Q: What is the target?

A: It is YdaS, a DNA-binding transcriptional regulator of the Cro superfamily, from Sphingomonadaceae. The binder is a nanobody.

Q: The target sequence, possibly one domain of the protein, is: MNQKSPMVVTAPRIAEALGSQSALARLCGVSQQSVSKWVLRNKELPAEHVLAVEHATGISRHDLRPDIYPREASAAAGDDRIEGVRP

The starting nanobody is: QVQLVESGGGVVQPGRSLRLSCAASGSISSFDSVGWYRQAPGKQRELVASISSLLSSTNYADSVKGRFTISRDNSKNTMYLQMNSLKPEDTAVYYCYAFRFPSADLPGGRFKTYWGQGTQVTVSS

Modelled complex:
Amino acid sequence: MNQKSPMVVTAPRIAEALGSQSALARLCGVSQQSVSKWVLRNKELPAEHVLAVEHATGISRHDLRPDIYPREASAAAGDDRIEGVRP
Amino acid sequence: QVQLVESGGGVVQPGRSLRLSCAASGSISSFDSVGWYRQAPGKQRELVASISSLLSSTNYADSVKGRFTISRDNSKNTMYLQMNSLKPEDTAVYYCYAFRFPSADLPGGRFKTYWGQGTQVTVSS
């Protein structure tokens, strides 16, 4: 349940980066009330907003939702994975 | 309608430099964020570098930090990506993009992100 990595950028940090919860709400096209709940609950950004936030801020999709956009392991051998690792 | 046109791609040897340009048909200063993505064959399109006026920040993918520099010249409506110490892993189609924040005072949301057609960069001996 509380398994979020400290490296995940959640709603409070996005709102702080944008300067306000209302800026995040406007970017996502949702009510500020929705964003207030995300911030209060330290929620990860909902998936449908990830690319818009990346475009606007430069915060990587891999930091916003690593469960959906995992970092790609190095492809030293040129195929998908020799070791068959990762999330 | 805004159009973005990339130029400056090509084939270069590892360790060399290229400078990409992206010219905009509208005022580049009117965008809230501008930058570059790239897509290599068989890989996801990834953010390379961006300038966000909202955050007054410049961001780089970890794989390019220290080698690439993004900049813009608002008087020429052009942004640039200086790519130094190029590696074969940098081989990709590079796309510039421009993002405008939706506004309640405009027909908001119609054109959130504008993309160029892409320019090929190939790093090979």

Where is the site?

A: It centers on the target's helical E54, H55, A56 and T57, flanked by A17, R26, L27, G58 and R61. Numbering runs sequentially along each chain, without an antibody scheme. All structures and effects on binding here are computed, not measured.

Q: The first trial changes the binder's L to K at position 55 and F to L at position 101. L55 touches target A17 and T57, and F101 touches target R26 and L27. What happens?

A: The modelled interface improves, and both substitutions are kept. K55 lies against target A17 and G19, while L101 retains L27. Binder L54 gains target L18, and binder P102 gains R26 and L27, so the loops may settle more closely.

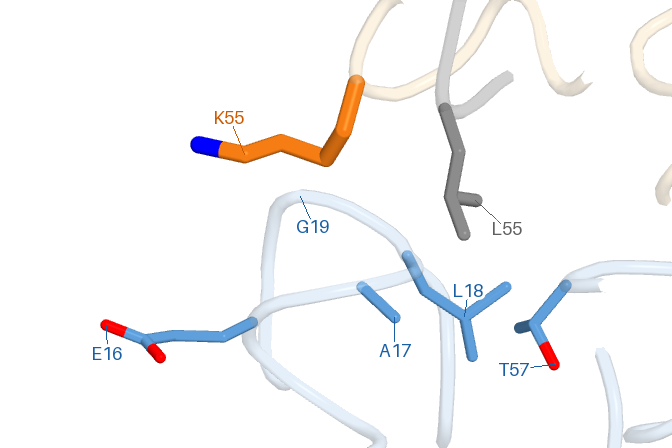
L to K at position 55 near target A17, G19 and T57, with the old side chain gray, the new one orange and target residues blue. Dashes in these pictures mark polar contacts in a single prediction; the text counts only contacts that most of the models share.

Q: What about Y to G at position 97 and P to E at position 102? Y97 packs against target H55 and hydrogen-bonds to its backbone; P102 touches R26 and L27, with a backbone bond to R26.

A: The variant ranks far worse, with no reliable placement on the target. Losing either ring could remove important packing.

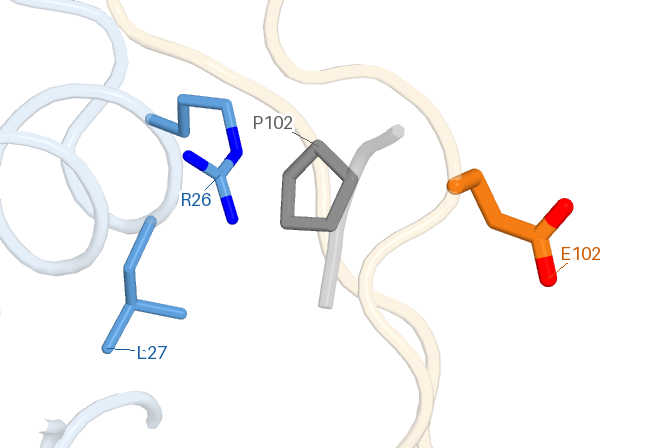
P to E at position 102, overlaid on the earlier pose beside target R26 and L27.

Q: Next come S to R at position 52, L to F at position 54 and F to V at position 99. S52 grazes target A56 and T57, L54 touches L18, and F99 spans L27, H55 and A56.

A: This is expected to be a weaker binder. R52 bonds to the target's A17 backbone, but F54 has no consistent contact and V99 misses L27. The lost hydrophobic packing probably outweighs the new bond.

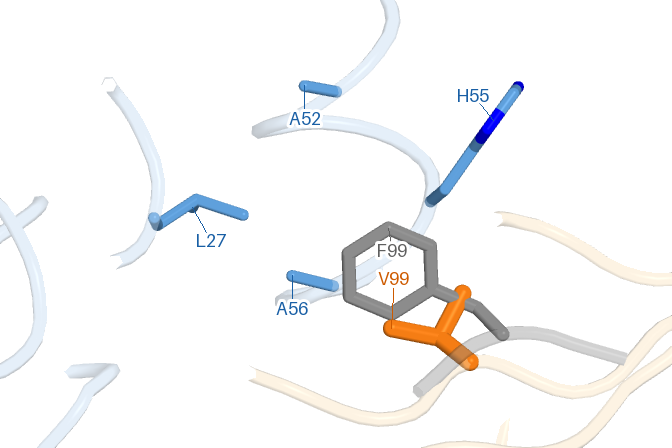
F to V at position 99, with target L27, H55 and A56.

Q: And L to Y at position 101 with A to F at position 104, where the old residues touch target L27 and R26 respectively?

A: The modelled interface deteriorates sharply. Y101 reaches target A23, R26 and L27, and F104 still meets R26, but binder P102 loses R26 and binder R45 loses its bond to target R61. The added bulk may displace neighbors.

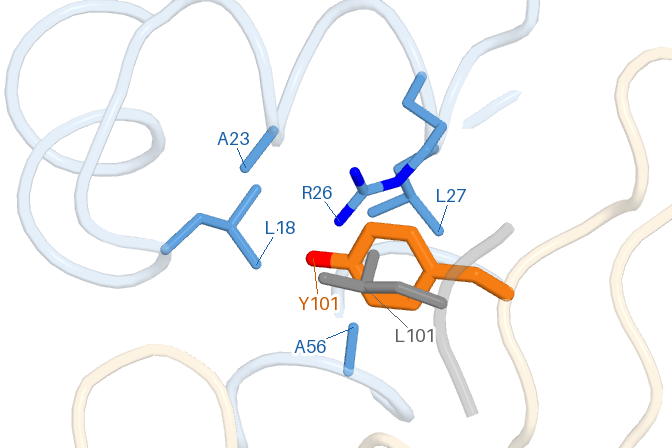
L to Y at position 101, with target A23, R26 and L27.

Q: How does F to L at position 99 fare with A to Y at position 104? F99 covers target L27, H55 and A56; A104 touches R26.

A: The pair is computed to be strongly unfavorable. Y104 keeps R26, but L99 and binder P102 lose L27, and binder T113 loses H55. Leucine may be too small to bridge this surface.

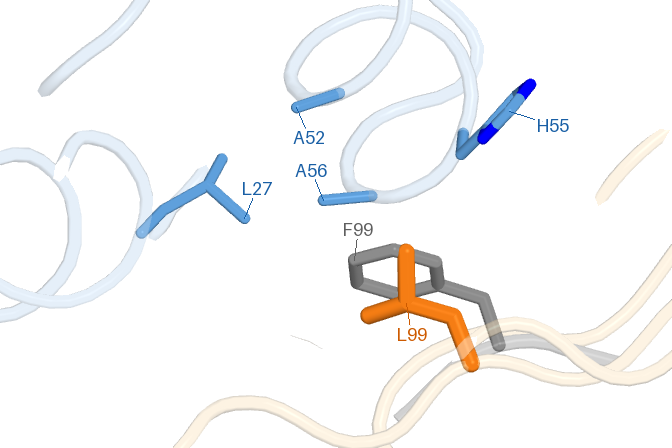
F to L at position 99, with target L27, H55 and A56.

Q: Suppose F to L at position 99 comes instead with Y to K at position 97, changing both aromatics against target H55?

A: It ranks far worse, and no dependable pose emerges. Flexible lysine and smaller leucine probably cannot replace rings around the histidine.

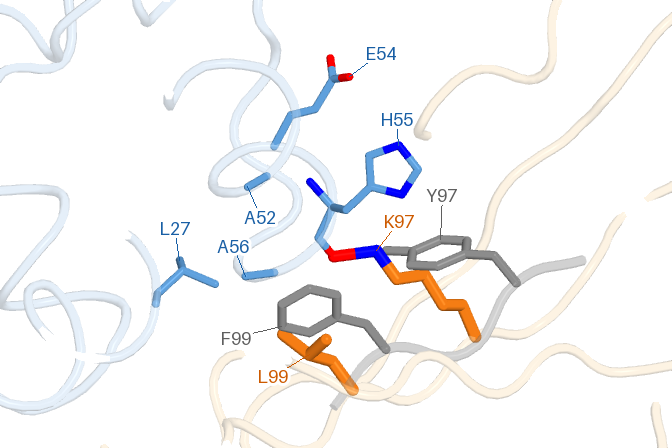
F to L at position 99 and Y to K at position 97, with target L27, H55 and A56.

Q: Now take K to M at position 55, F to S at position 99 and P to A at position 102. K55 touches target A17 and G19, F99 spans L27, H55 and A56, and P102 meets R26 and L27.

A: A much weaker binder is expected. The pose shifts: M55 touches target A17 and I59, S99 bonds to the H55 backbone, and A102 loses contact. A polar bond seems poor compensation for the lost nonpolar surface.

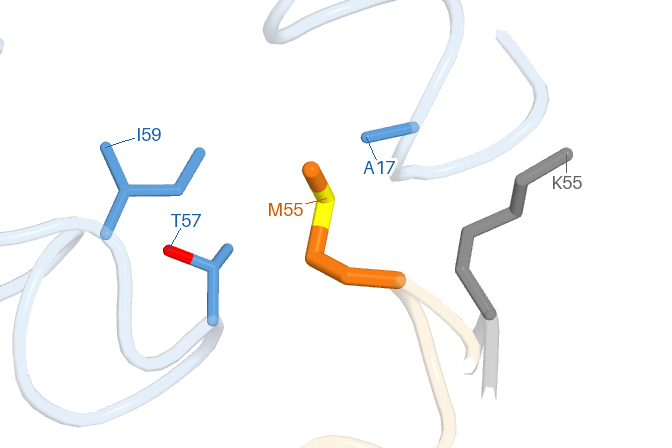
K to M at position 55 near target A17, T57 and I59, with the old binder overlaid on the new pose.

Q: What of S to F at position 103 and T to A at position 113? S103 brushes target R26, while T113 packs against and hydrogen-bonds to H55.

A: The variant ranks much worse. Neither new residue holds a contact, and alanine probably leaves H55 less covered.

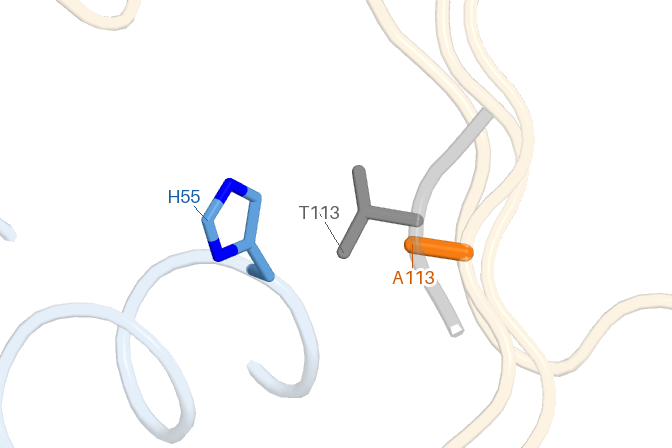
T to A at position 113, beside target H55.

Q: Consider S to F at position 52, F to Y at position 111 and T to L at position 113. S52 grazes target A56 and T57, F111 touches L27 and A52, and T113 bonds to H55.

A: This is expected to be a stronger binder and becomes the best design so far. F52 packs against target L18 and T57, Y111 keeps L27 and A52, and L113 rests on H55 without a hydrogen bond. Binder Y37 gains a bond to H55, K55 gains one to the target's E16 backbone, and binder S33 switches its bond from the H55 backbone to A56's. Fuller hydrophobic coverage may help, though no substitution can be credited alone.

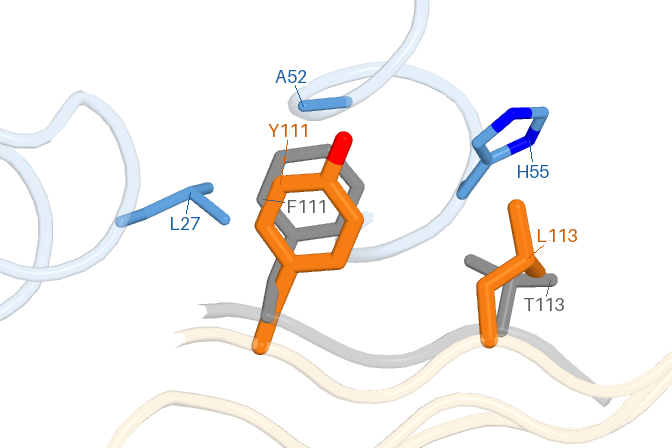
F to Y at position 111 and T to L at position 113, with target L27, A52 and H55.

Q: Then come T to I at position 58, R to K at position 100 and A to E at position 104. Of these, only A104 touches the target, at R26.

A: The ranking is essentially unchanged, so none is kept. I58 and K100 stay off the target, and E104 touches R26 with no evident benefit from the opposite charges.

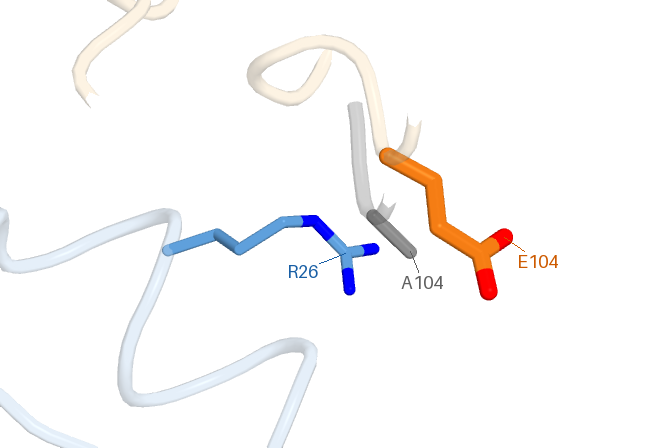
A to E at position 104, beside target R26.

Q: What about F to I at position 99, against target L27, H55 and A56, with S to G at position 103, which skims R26?

A: The modelled interface deteriorates greatly, and the pose moves. G103 still skims R26, but I99 and binder L101 lose L27, and binder W115 loses H55. Again, a smaller residue at 99 apparently cannot span the patch.

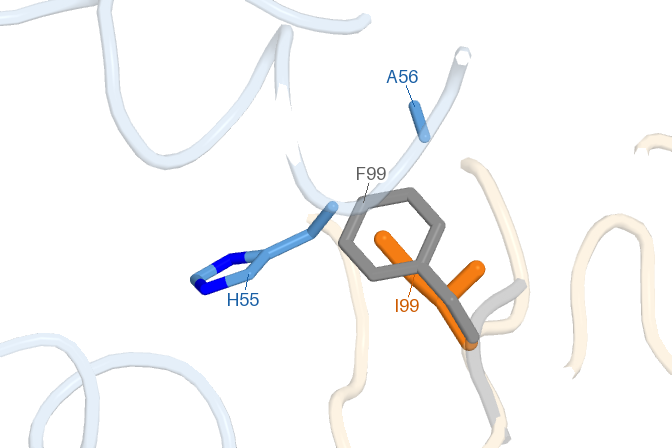
F to I at position 99 near target H55 and A56, with the old binder overlaid on the new pose.

Q: And V to I at position 34 with T to I at position 58, where neither old residue has a steady target contact?

A: It ranks about the same and is not kept. Both isoleucines remain outside the interface, which probably explains the tolerance.

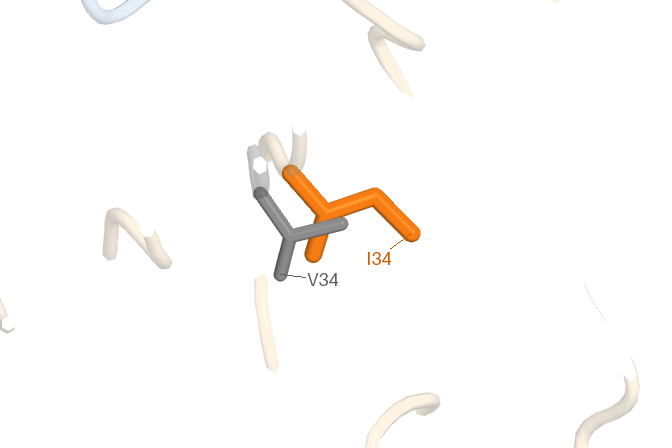
V to I at position 34, with no target residue close enough to draw.

Q: How about S to K at position 50 and S to Q at position 103? These serines lightly touch target G58 and R26 respectively.

A: The combination is computed to be highly unfavorable, leaving the pose uncertain. Light contact need not mean spare room, and lysine may crowd G58.

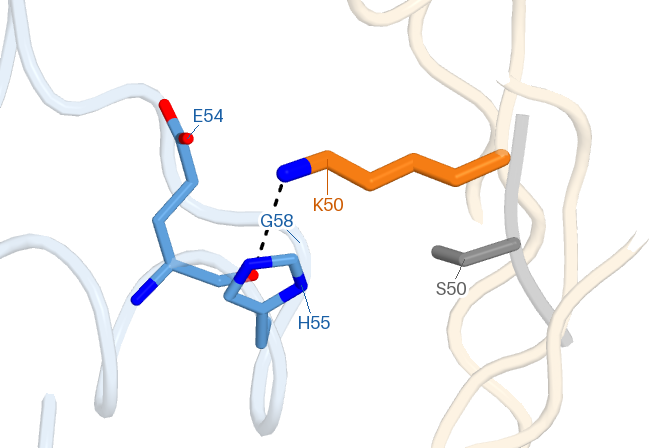
S to K at position 50, with target E54, H55 and G58.

Q: Next is S to N at position 33 with G to L at position 109. S33 packs against target A56 and bonds to its backbone; G109 has no regular contact.

A: The variant ranks worse. N33 still touches A56 but bonds to the H55 backbone, and L109 stays off the target. The contacts do not clearly explain the decline.

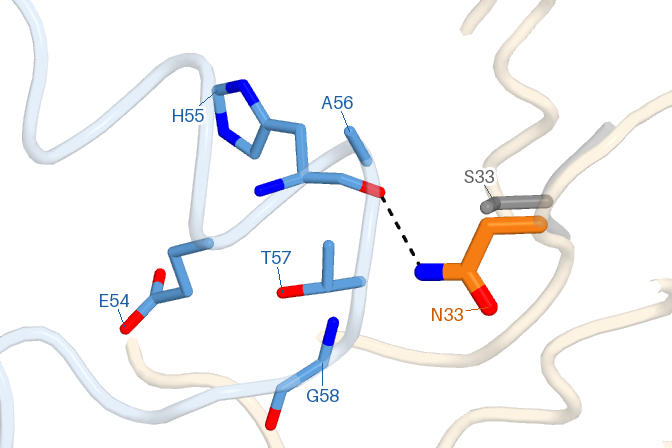
S to N at position 33, with target H55 and A56.

Q: What follows from S to D at position 50, which grazes target G58, and L to M at position 113, which touches H55?

A: Predicted binding is much weaker, with no trustworthy pose. Position 50 may lack room for a larger, charged residue, though methionine could contribute.

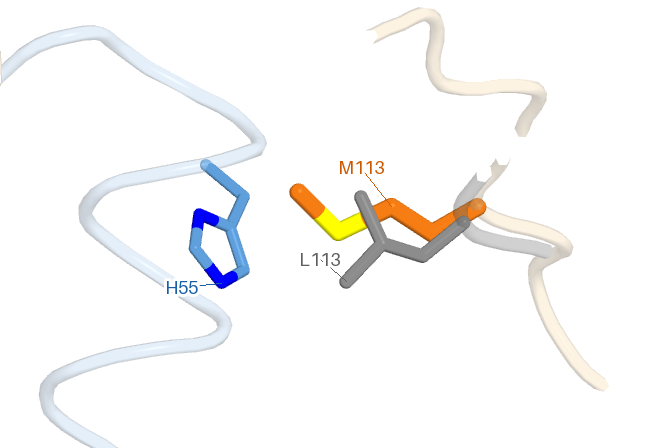
L to M at position 113, overlaid on the earlier pose beside target H55.

Q: Suppose S to N at position 33 is paired with Y to N at position 97? The old residues touch target A56 and H55 respectively, bonding to their backbones.

A: It ranks far worse and cannot be placed reliably. N33 allowed a pose before, so suspicion falls mainly on losing the tyrosine.

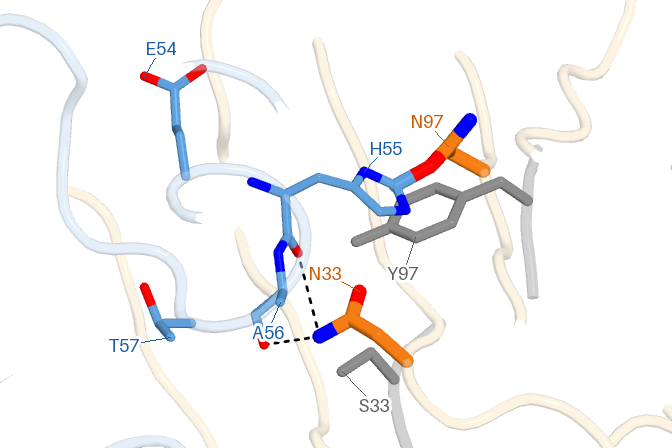
S to N at position 33 and Y to N at position 97, with target H55 and A56.

Q: And P to D at position 102 with S to W at position 103? P102 packs against target R26 and L27, and S103 brushes R26.

A: The modelled interface deteriorates. W103 reaches target S22, A23 and R26, but D102 trades packing for a backbone bond to R26, and binder K55 loses E16 and A17. Gains at one edge may cost contact at another.

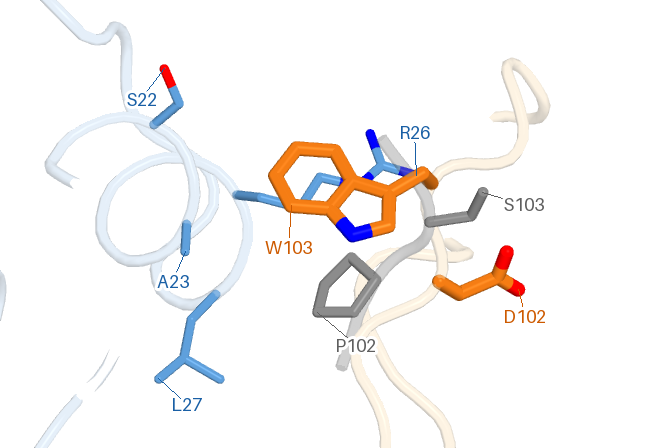
S to W at position 103 and P to D at position 102, with target S22, A23, R26 and L27.

Q: What about N to Y at position 59 and F to W at position 99? N59 bonds to the target's T57 backbone and touches G58; F99 covers L27, H55 and A56.

A: This is computed to be very unfavorable, with no convincing pose. Either larger ring might overfill its space.

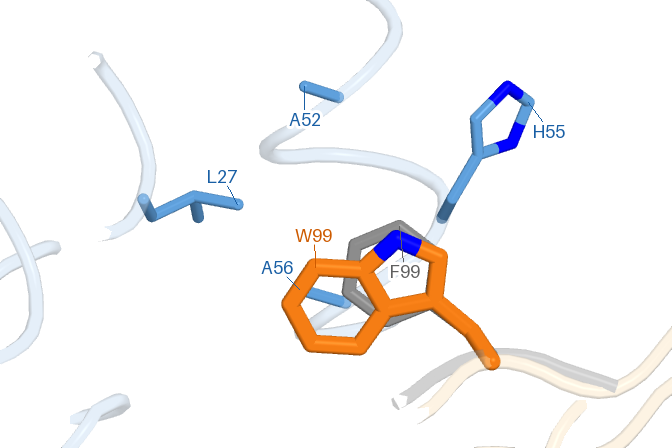
F to W at position 99, overlaid on the earlier pose near target L27, H55 and A56.

Q: Which design is best overall?

A: The design from trial 9, carrying F52, K55, L101, Y111 and L113, ranks far better than the start and has a confidently predicted interface.

Its sequence is: QVQLVESGGGVVQPGRSLRLSCAASGSISSFDSVGWYRQAPGKQRELVASIFSLKSSTNYADSVKGRFTISRDNSKNTMYLQMNSLKPEDTAVYYCYAFRLPSADLPGGRYKLYWGQGTQVTVSS

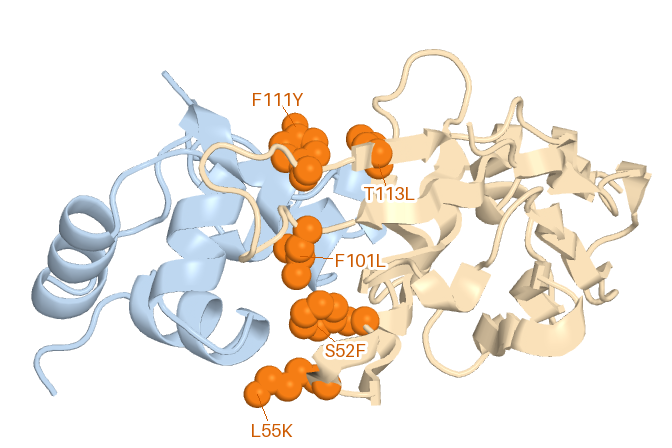
The final complex, with the target pale blue, the binder pale orange and the changed side chains as orange spheres.

Q: What does this target want from a binder?

A: The predictions favor enclosing target H55 with the binder's aromatic Y37, Y97, F99 and W115, plus L113. They favor nonpolar packing on target L27 from F99, L101, P102 and Y111, and on target L18 from F52 and L54. Binder S33, K55, N59 and Y97 supply hydrogen bonds to the target's backbone.

They disfavor replacing Y97, F99 or P102, shrinking position 113 to alanine, putting charge at 50, or adding aromatic bulk at 103 or 104. Since substitutions always come in groups, these preferences are inferences, best supported at positions 97 and 99.